# Nanobody recognition of a subtilisin inhibitor domain-containing protein

The target was a subtilisin inhibitor domain-containing protein from Actinomycetes.

Target sequence: MSVRTPVAVATTATALLCLAAGPATAGEPERGRLLLTVSGARNTWIRGVQLACPEAGGHHPHAAAACADLQRANGEPDALAGEGHLCTREYDPVTAAVEGDWNDRPVVWHKTYPNACGLDVATGAVFRF

Starting nanobody, numbered sequentially: QVQLVESGGGLVQAGGSLRLSCAASGSIFRFNIMGWYRQAPGKQRELVATIYSAGITYYADSVKGRFTISRDNAKNTVYLQMNSLKPEDTAVYYCRHVNVLVGGVEDYWGQGTQVTVSS

Co-folded model of the target and the binder:
């Protein structure tokens, strides 16, 4: 009564491959080369710098803090967190943008905030230039 | 040391279309921003649209849905397609090119091209 051999469950040569290994680079400081800009939406000013992390290049006035903030956010600008302080509700919109590479991943991001205070609350030191 | 050559302005009836072009030449940085600004008589110059070298776009609220900015990086040229034109769009339109440096920007403006929208 037990002559039913379920023969050849295919050895998925991928039994090991079904367990995708995590990235081997976890735990080391991530590297980024980023172009950062802030611009006024209702006027003509634009400011910009390049930022290199983790070495905290010398041209961003808060480079070390900006790199630390980006490391905590894994290079994702939407994951940045600034200080929780109050802002006026004045509508004087600003657009922040990032392009470049973080840990060999392309970064292309922008966001418009109702005013500069809102940008600062959301992003901390990264756009303080 | 960037030169900007604008074209495509003119007179058009309300509801019509125009396409502005601006060719940049000289020391063009890989990371740059191009855009269009406009100034009507007695008003401050205002943003119309910008486009980054990576293709990110931004539009003033007054032109969203009517105007489209685009760029050809091989030609270092920016375009503004202006549809559904209104008399309020009458202005001098300025091309802008911004090279983004390691620390700061280099900012260049075109001479401007007149756009007049008649009712």
């Amino acid at each position: 009564m037990s002559v039913r051999t379920p023969v050849a469950v295919a050895t998925t040569a991928t039994a090991l491959l079904c367990l995708a290994a995590g990235p081997a680079t976890a735990g080391e400081p991530e590297r980024g080369r980023l172009l950062l800009t802030v611009s006024g939406a209702r006027n003509t000013w634009i400011r910009g710098v390049q930022l290199a992390c983790p070495e905290a290049g010398g041209h961003h006035p808060h480079a070390a803090a900006a790199c630390a903030d980006l490391q905590r956010a894994n290079g994702e600008p939407d994951a940045l967190a600034g200080e929780g302080h109050l802002c006026t509700r004045e509508y004087d919109p600003v657009t922040a943008a990032v392009e470049g590479d973080w840990n060999d991943r392309p970064v292309v991001w922008h966001k418009t905030y109702p005013n500069a205070c809102g940008l600062d609350v959301a992003t901390g030191a990264v756009f303080r230039f | 040391q960037v030169q900007l050559v604008e074209s495509g302005g003119g007179l058009v009836q309300a509801g019509g279309s125009l396409r502005l072009s601006c060719a940049a030449s000289g020391s063009i940085f890989r990371f740059n921003i191009m855009g269009w600004y406009r100034q009507a008589p007695g008003k401050q110059r205002e943003l119309v649209a910008t486009i980054y070298s990576a293709g990110i776009t931004y539009y003033a609220d007054s032109v969203k849905g009517r105007f489209t900015i685009s760029r050809d990086n091989a030609k270092n040229t920016v375009y503004l397609q202006m549809n559904s034109l209104k008399p309020e769009d009458t202005a001098v339109y300025y091309c802008r090119h911004v090279n983004v440096l390691v620390g700061g920007v280099e900012d260049y403006w075109g001479q401007g091209t007149q756009v007049t929208v008649s009712s």

All structures and binding effects described here were predicted by computation, and none was measured.

## CDR2 and CDR3 on the target's strands

The first step combined Ala54Leu and Tyr58Phe in CDR2 and was predicted to improve binding. Alanine had touched only target Glu99, whereas leucine also reached target Val108, and the binder's backbone from Ser53 to Gly55 now hydrogen-bonded to the glutamate. Without its hydroxyl, the ring at 58 moved from target Ala41 and Thr112 to Thr95 and His110. Either swap could have been responsible, and both entered the working design.

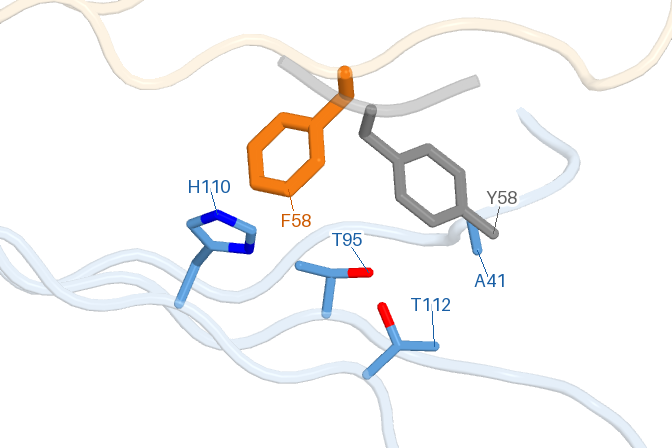
Tyr58Phe among target Ala41, Thr95, His110 and Thr112, with the old side chain gray, the new one orange and target residues blue. These views use one predicted model apiece and draw its polar contacts as dashes; the text counts only contacts that most of the models share.

Pairing Leu54Asp with Leu101Thr in CDR3 gave a large predicted loss, and the complex could not be modelled reliably. Binder Leu101 had only grazed target Val49 and Gln50, but Leu54 had rested on target Glu99, making repulsion between carboxylates a plausible cause.

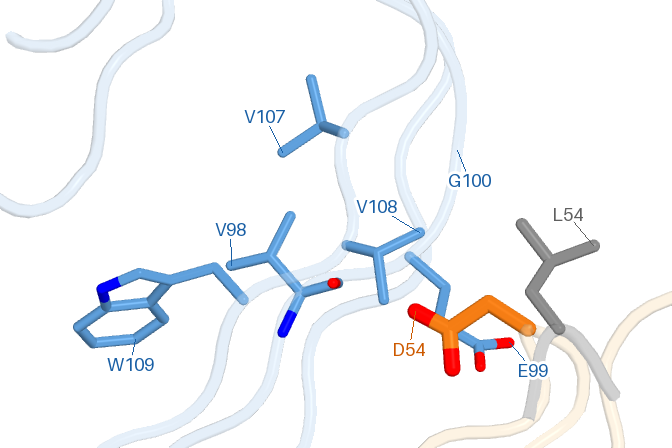
Leu54Asp, superimposed on the earlier pose, near target Glu99 and Val108.

Val100Ile and Val102Leu, both in CDR3, were predicted to be tolerated. Binder Ile100 still lay against target Leu35 and Gly48, though no longer Val49, while Leu102 added packing against target Gln50. Both kept their backbone hydrogen bonds to that glutamine, which may explain why slightly larger aliphatic groups mattered little. Neither was retained.

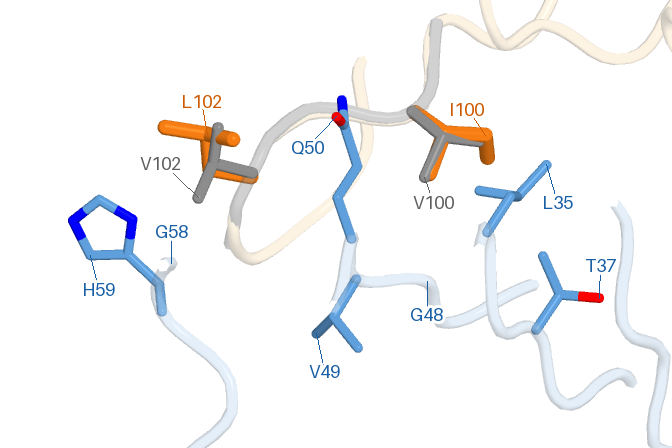
Val100Ile and Val102Leu beside target Leu35, Gly48, Val49, Gln50 and His59.

The reversion Leu54Ala, made with Val102Leu, left predicted binding essentially unchanged and was not adopted. Alanine gave up target Val108, and binder Ser53 again bonded to target Glu99 through its side chain, while Leu102 behaved as before. Leucine at 54 thus appeared dispensable, pointing indirectly to Phe58 as the source of the earlier gain.

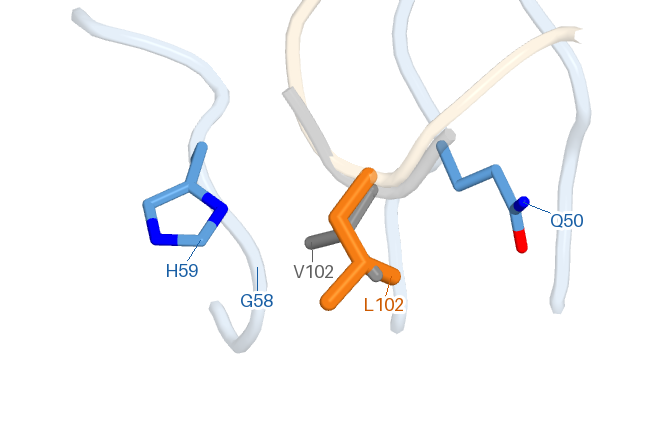
Val102Leu with target Gln50, Gly58 and His59.

## The aromatic positions of CDR2

Tyr52Asn with Phe58Pro was predicted to be severely damaging and yielded no dependable binding geometry. Binder Tyr52 had hydrogen-bonded to target Thr37 and covered target Ala97 and Glu99, a span probably too great for asparagine. Proline also removed the ring lying on target Thr95 and His110 and may have distorted the binder's strand.

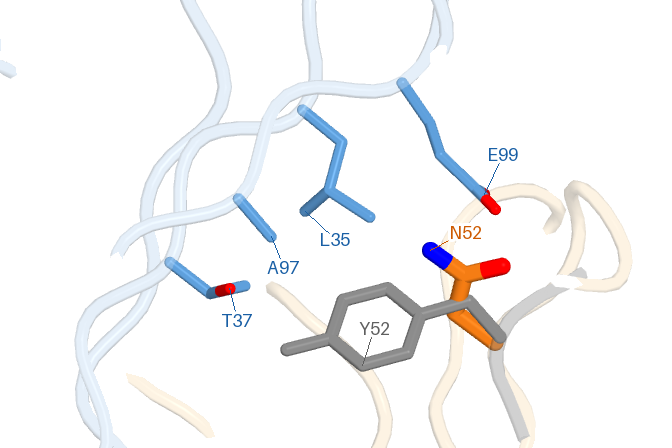
Tyr52Asn, overlaid on the earlier pose, with target Leu35, Thr37, Ala97 and Glu99.

The next step, Tyr52Asp with Gly103Ala in CDR3, produced a large predicted loss, again without a trustworthy placement. Aspartate would have replaced the ring with a negative charge near target Glu99. Binder Gly103 had only brushed target Gly48, Val49 and His59, although its flexibility could have mattered to the loop.

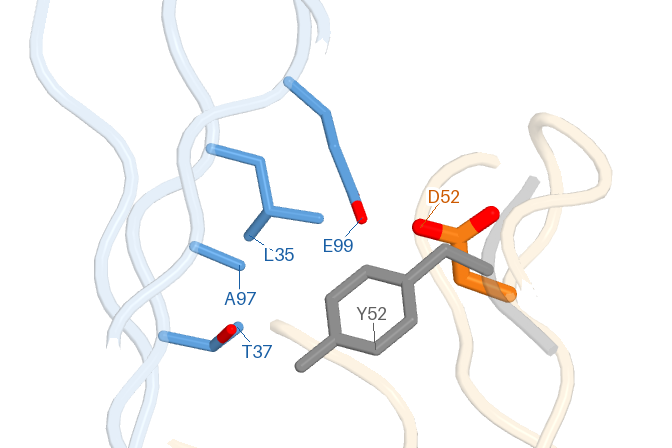
Tyr52Asp with target Leu35, Thr37, Ala97 and Glu99.

Together, Leu54Ile and Phe58Leu were predicted to impair binding greatly. Isoleucine did not reach target Val108, and the backbone bonds from binder residues 53 to 55 to target Glu99 disappeared, perhaps because a β-branched residue fitted this turn poorly. Binder Leu58 still met target Thr95 and His110, but offered no flat aromatic face. The working design stayed as it had been since the first step.

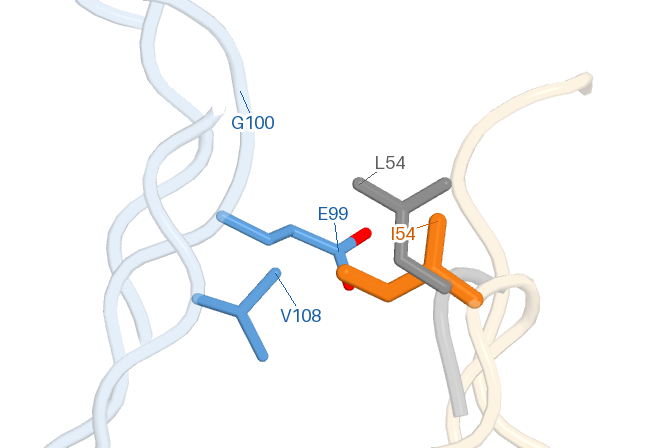
Leu54Ile beside target Glu99, Gly100 and Val108.

## CDR1 and the surface around target Leu35

In CDR1, Arg30Tyr and Phe31Ile brought a large predicted loss and were discarded. The variant's position on the target was uncertain, so only the old contacts offered clues. Binder Arg30 had formed a salt bridge with target Asp101, which tyrosine could not replace, and Phe31 had lain against target Leu35 and Gln50, which isoleucine might cover less well.

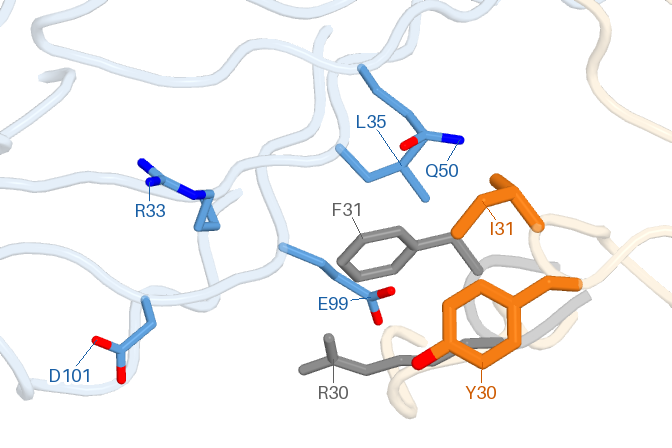
Arg30Tyr and Phe31Ile with target Arg33, Leu35, Gln50 and Asp101.

Phe29Ser in CDR1 and Val100Ile in CDR3 brought a large predicted gain and joined the working design. Binder Phe29 had made no consistent contact, serine only skimmed target Gln50, and Ile100 kept valine's partners, so the swapped residues' own contacts did not explain the result.

The changes lay elsewhere. Binder Phe31 gained target Arg33 and Gly100, and the backbone of binder Ile56 bonded to target Glu99. In CDR3, Val102 and Gly104 lost their backbone pairing with target Gln50 and Gly48, and Val102 paired with target His59 instead. Since Val100Ile had been neutral alongside Val102Leu, Ser29 may have helped by letting CDR1 settle differently, but it was never tested alone.

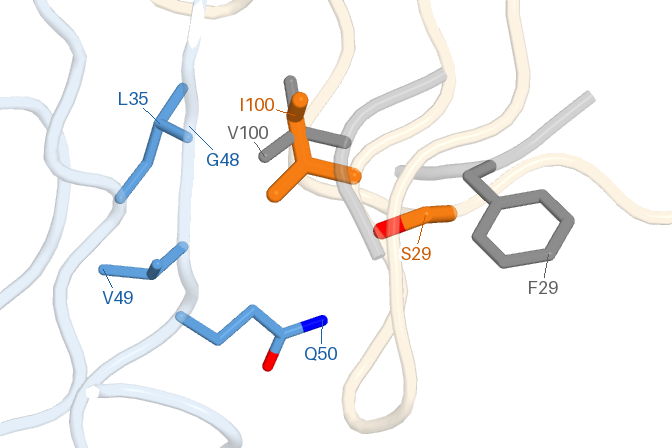
Phe29Ser and Val100Ile with target Leu35, Gly48, Val49 and Gln50.

Gly55Arg in CDR2 and Ile100Phe in CDR3 were predicted to be tolerated, with no net advantage. Phenylalanine kept target Leu35 and Gly48 and exchanged target Val49 for Thr37, showing room for a ring. Meanwhile, binder residues 55 and 56 lost their backbone bonds to target Glu99, and the arginine made no salt bridge with it. Opposing effects may have cancelled, and the pair was set aside.

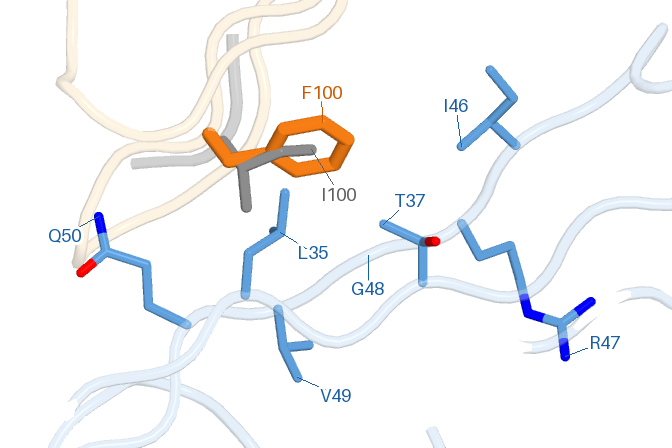
Ile100Phe among target Leu35, Thr37, Gly48, Val49 and Gln50.

## The surroundings of target Glu99 and His59

Phe31Tyr in CDR1 with Ile56Leu in CDR2 was predicted to be highly damaging. Tyrosine retained target Leu35 and Gln50 but lost target Arg33, Leu34 and Gly100, suggesting that its hydroxyl was hard to accommodate. Leucine kept isoleucine's partners, yet binder Ser53 lost its backbone bond to target Glu99 and Leu54 left target Val108. Either loop could therefore have contributed.

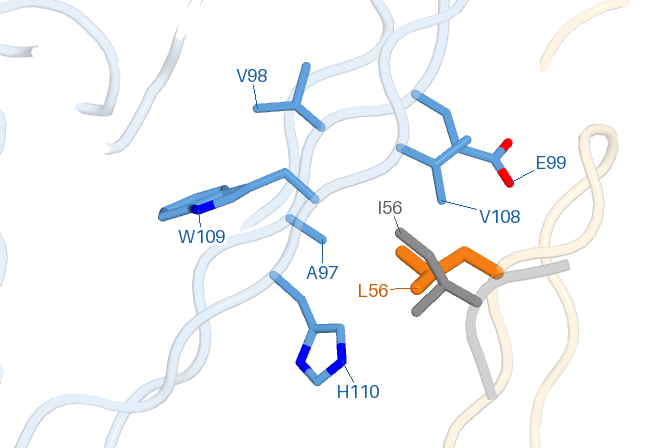
Ile56Leu against target Glu99, Val108 and His110.

A large predicted loss followed Tyr52Arg with Val102Asp. Arginine preserved the hydrogen bond to target Thr37 and added a salt bridge with target Glu99, but abandoned target Leu35 and Ala97. Aspartate bonded to target His59 through its side chain in place of valine's backbone pairing. CDR1 also lost its salt bridge to target Asp101 and its hold on target Arg33 and Leu34. The new polar contacts, which carry a cost in shedding water, apparently did not compensate.

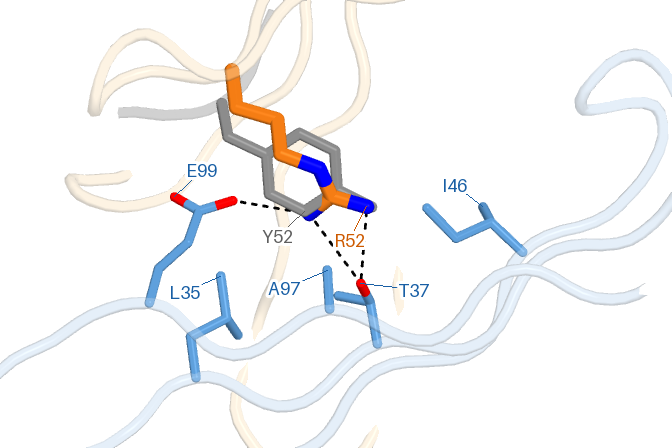
Tyr52Arg with target Leu35, Thr37, Ala97 and Glu99.

Combining Leu54Asp and Val102Asp was predicted to impair binding severely, and no credible complex emerged. Leucine had rested on target Glu99 and Val108, and valine had paired with target His59. Both variants carrying Asp54 had now behaved alike, consistent with repulsion from the glutamate, although neither isolated that swap.

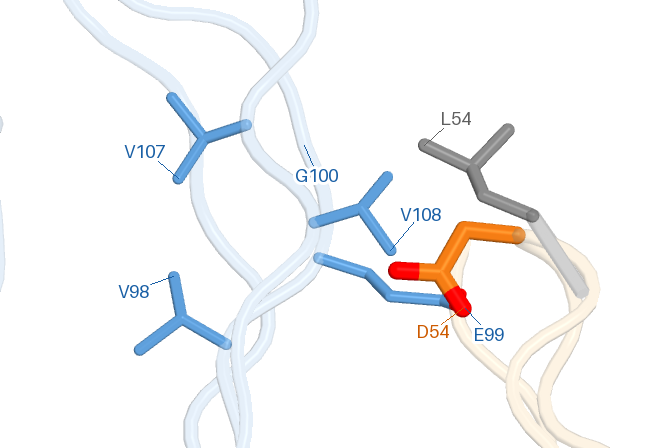
Leu54Asp, placed on the earlier pose, with target Val98, Glu99, Gly100, Val107 and Val108.

For Ile56Tyr with Val102Thr, the predicted loss was large. Isoleucine had spanned target Glu99, Val108 and His110, whereas tyrosine kept only Val108 and lost the backbone bond to the glutamate, as though too bulky for the site. Threonine hydrogen-bonded to target His59, and CDR3 resumed its backbone pairing with target Gln50 and Gly48, while CDR1 released target Arg33, Leu34 and Asp101.

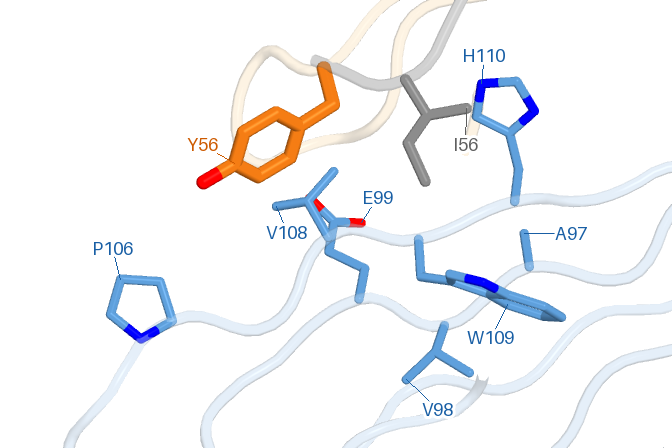
Ile56Tyr near target Glu99, Val108 and His110.

Ile56Tyr with Leu101Glu was predicted to be strongly damaging. This time tyrosine lay on target Ala97 and His110, and binder Phe58 lost target Thr95 and His110, suggesting that the rings competed for space. Binder Glu101 lacked leucine's backbone bond to target His59 and scarcely reached target Gln50. In both Tyr56 variants, that position had parted from target Glu99.

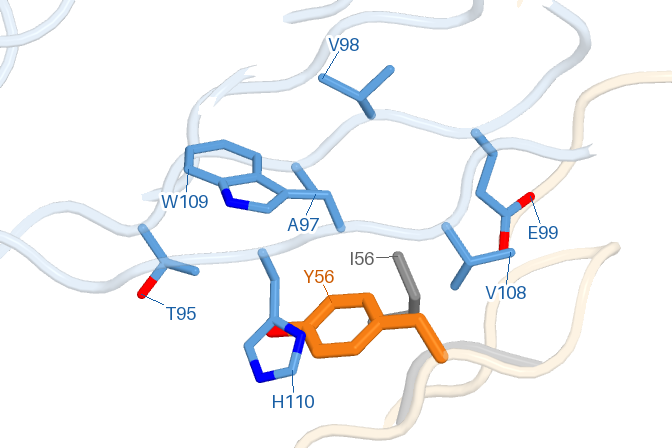
Ile56Tyr with target Thr95, Ala97, Glu99, Val108 and His110.

Tyr52Arg and Ile56Thr together gave a large predicted loss. Arginine again formed a salt bridge with target Glu99 while losing target Leu35 and Ala97, and the smaller threonine hydrogen-bonded to the glutamate but no longer reached target His110. The nanobody shifted, gaining bonds to the backbone of target Asn43 as CDR1 lost target Arg33, Leu34 and Asp101. Polar side chains again seemed a poor substitute for nonpolar packing.

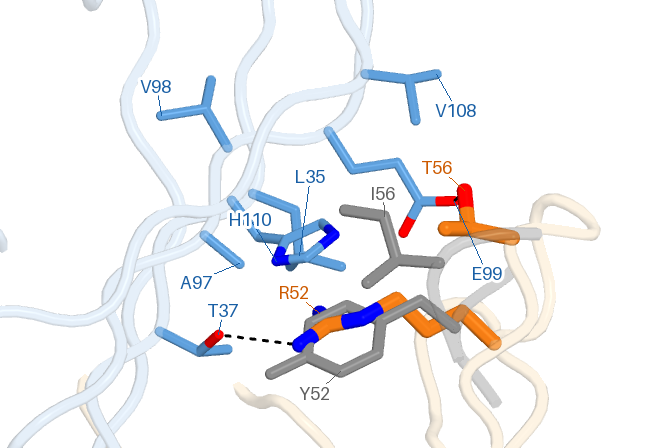
Tyr52Arg and Ile56Thr with target Thr37, Ala97, Glu99, Val108 and His110.

## The interface as a whole

The best design was the working design reached at the ninth step. It carried Phe29Ser, Ala54Leu, Tyr58Phe and Val100Ile and was predicted to bind far better than the starting nanobody.

Final sequence: QVQLVESGGGLVQAGGSLRLSCAASGSISRFNIMGWYRQAPGKQRELVATIYSLGITFYADSVKGRFTISRDNAKNTVYLQMNSLKPEDTAVYYCRHVNILVGGVEDYWGQGTQVTVSS

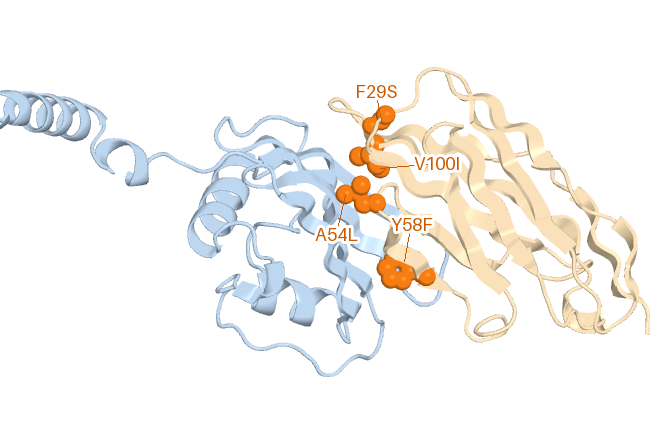
The final complex, with the target pale blue, the binder pale orange and side chains that differ from the start shown as orange spheres.

The predictions favored a binder that covered the target's strands with aromatic and aliphatic side chains and met target Glu99 with the CDR2 backbone. In that loop, they preferred tyrosine at 52 over target Leu35, Thr37 and Ala97, isoleucine at 56 against target Val108 and His110, and phenylalanine at 58 on target Thr95 and His110. Position 54 accepted leucine or alanine.

In CDR1, the favored arrangement had serine at 29, arginine at 30 opposite target Asp101, and phenylalanine at 31 against target Arg33 to Leu35. CDR3 suited a hydrophobic residue at 100, with latitude in size, and aliphatic residues at 101 and 102 whose backbones met target His59.

The predictions argued against aspartate at binder positions 52 or 54, isoleucine at 54, tyrosine at 56, polar or acidic residues at 101 and 102, and removing the rings at 31, 52 or 58, even in exchange for a salt bridge. The conservative pair Phe31Tyr and Ile56Leu was also disfavored. Because every step paired two swaps, these preferences for individual positions remained inferences.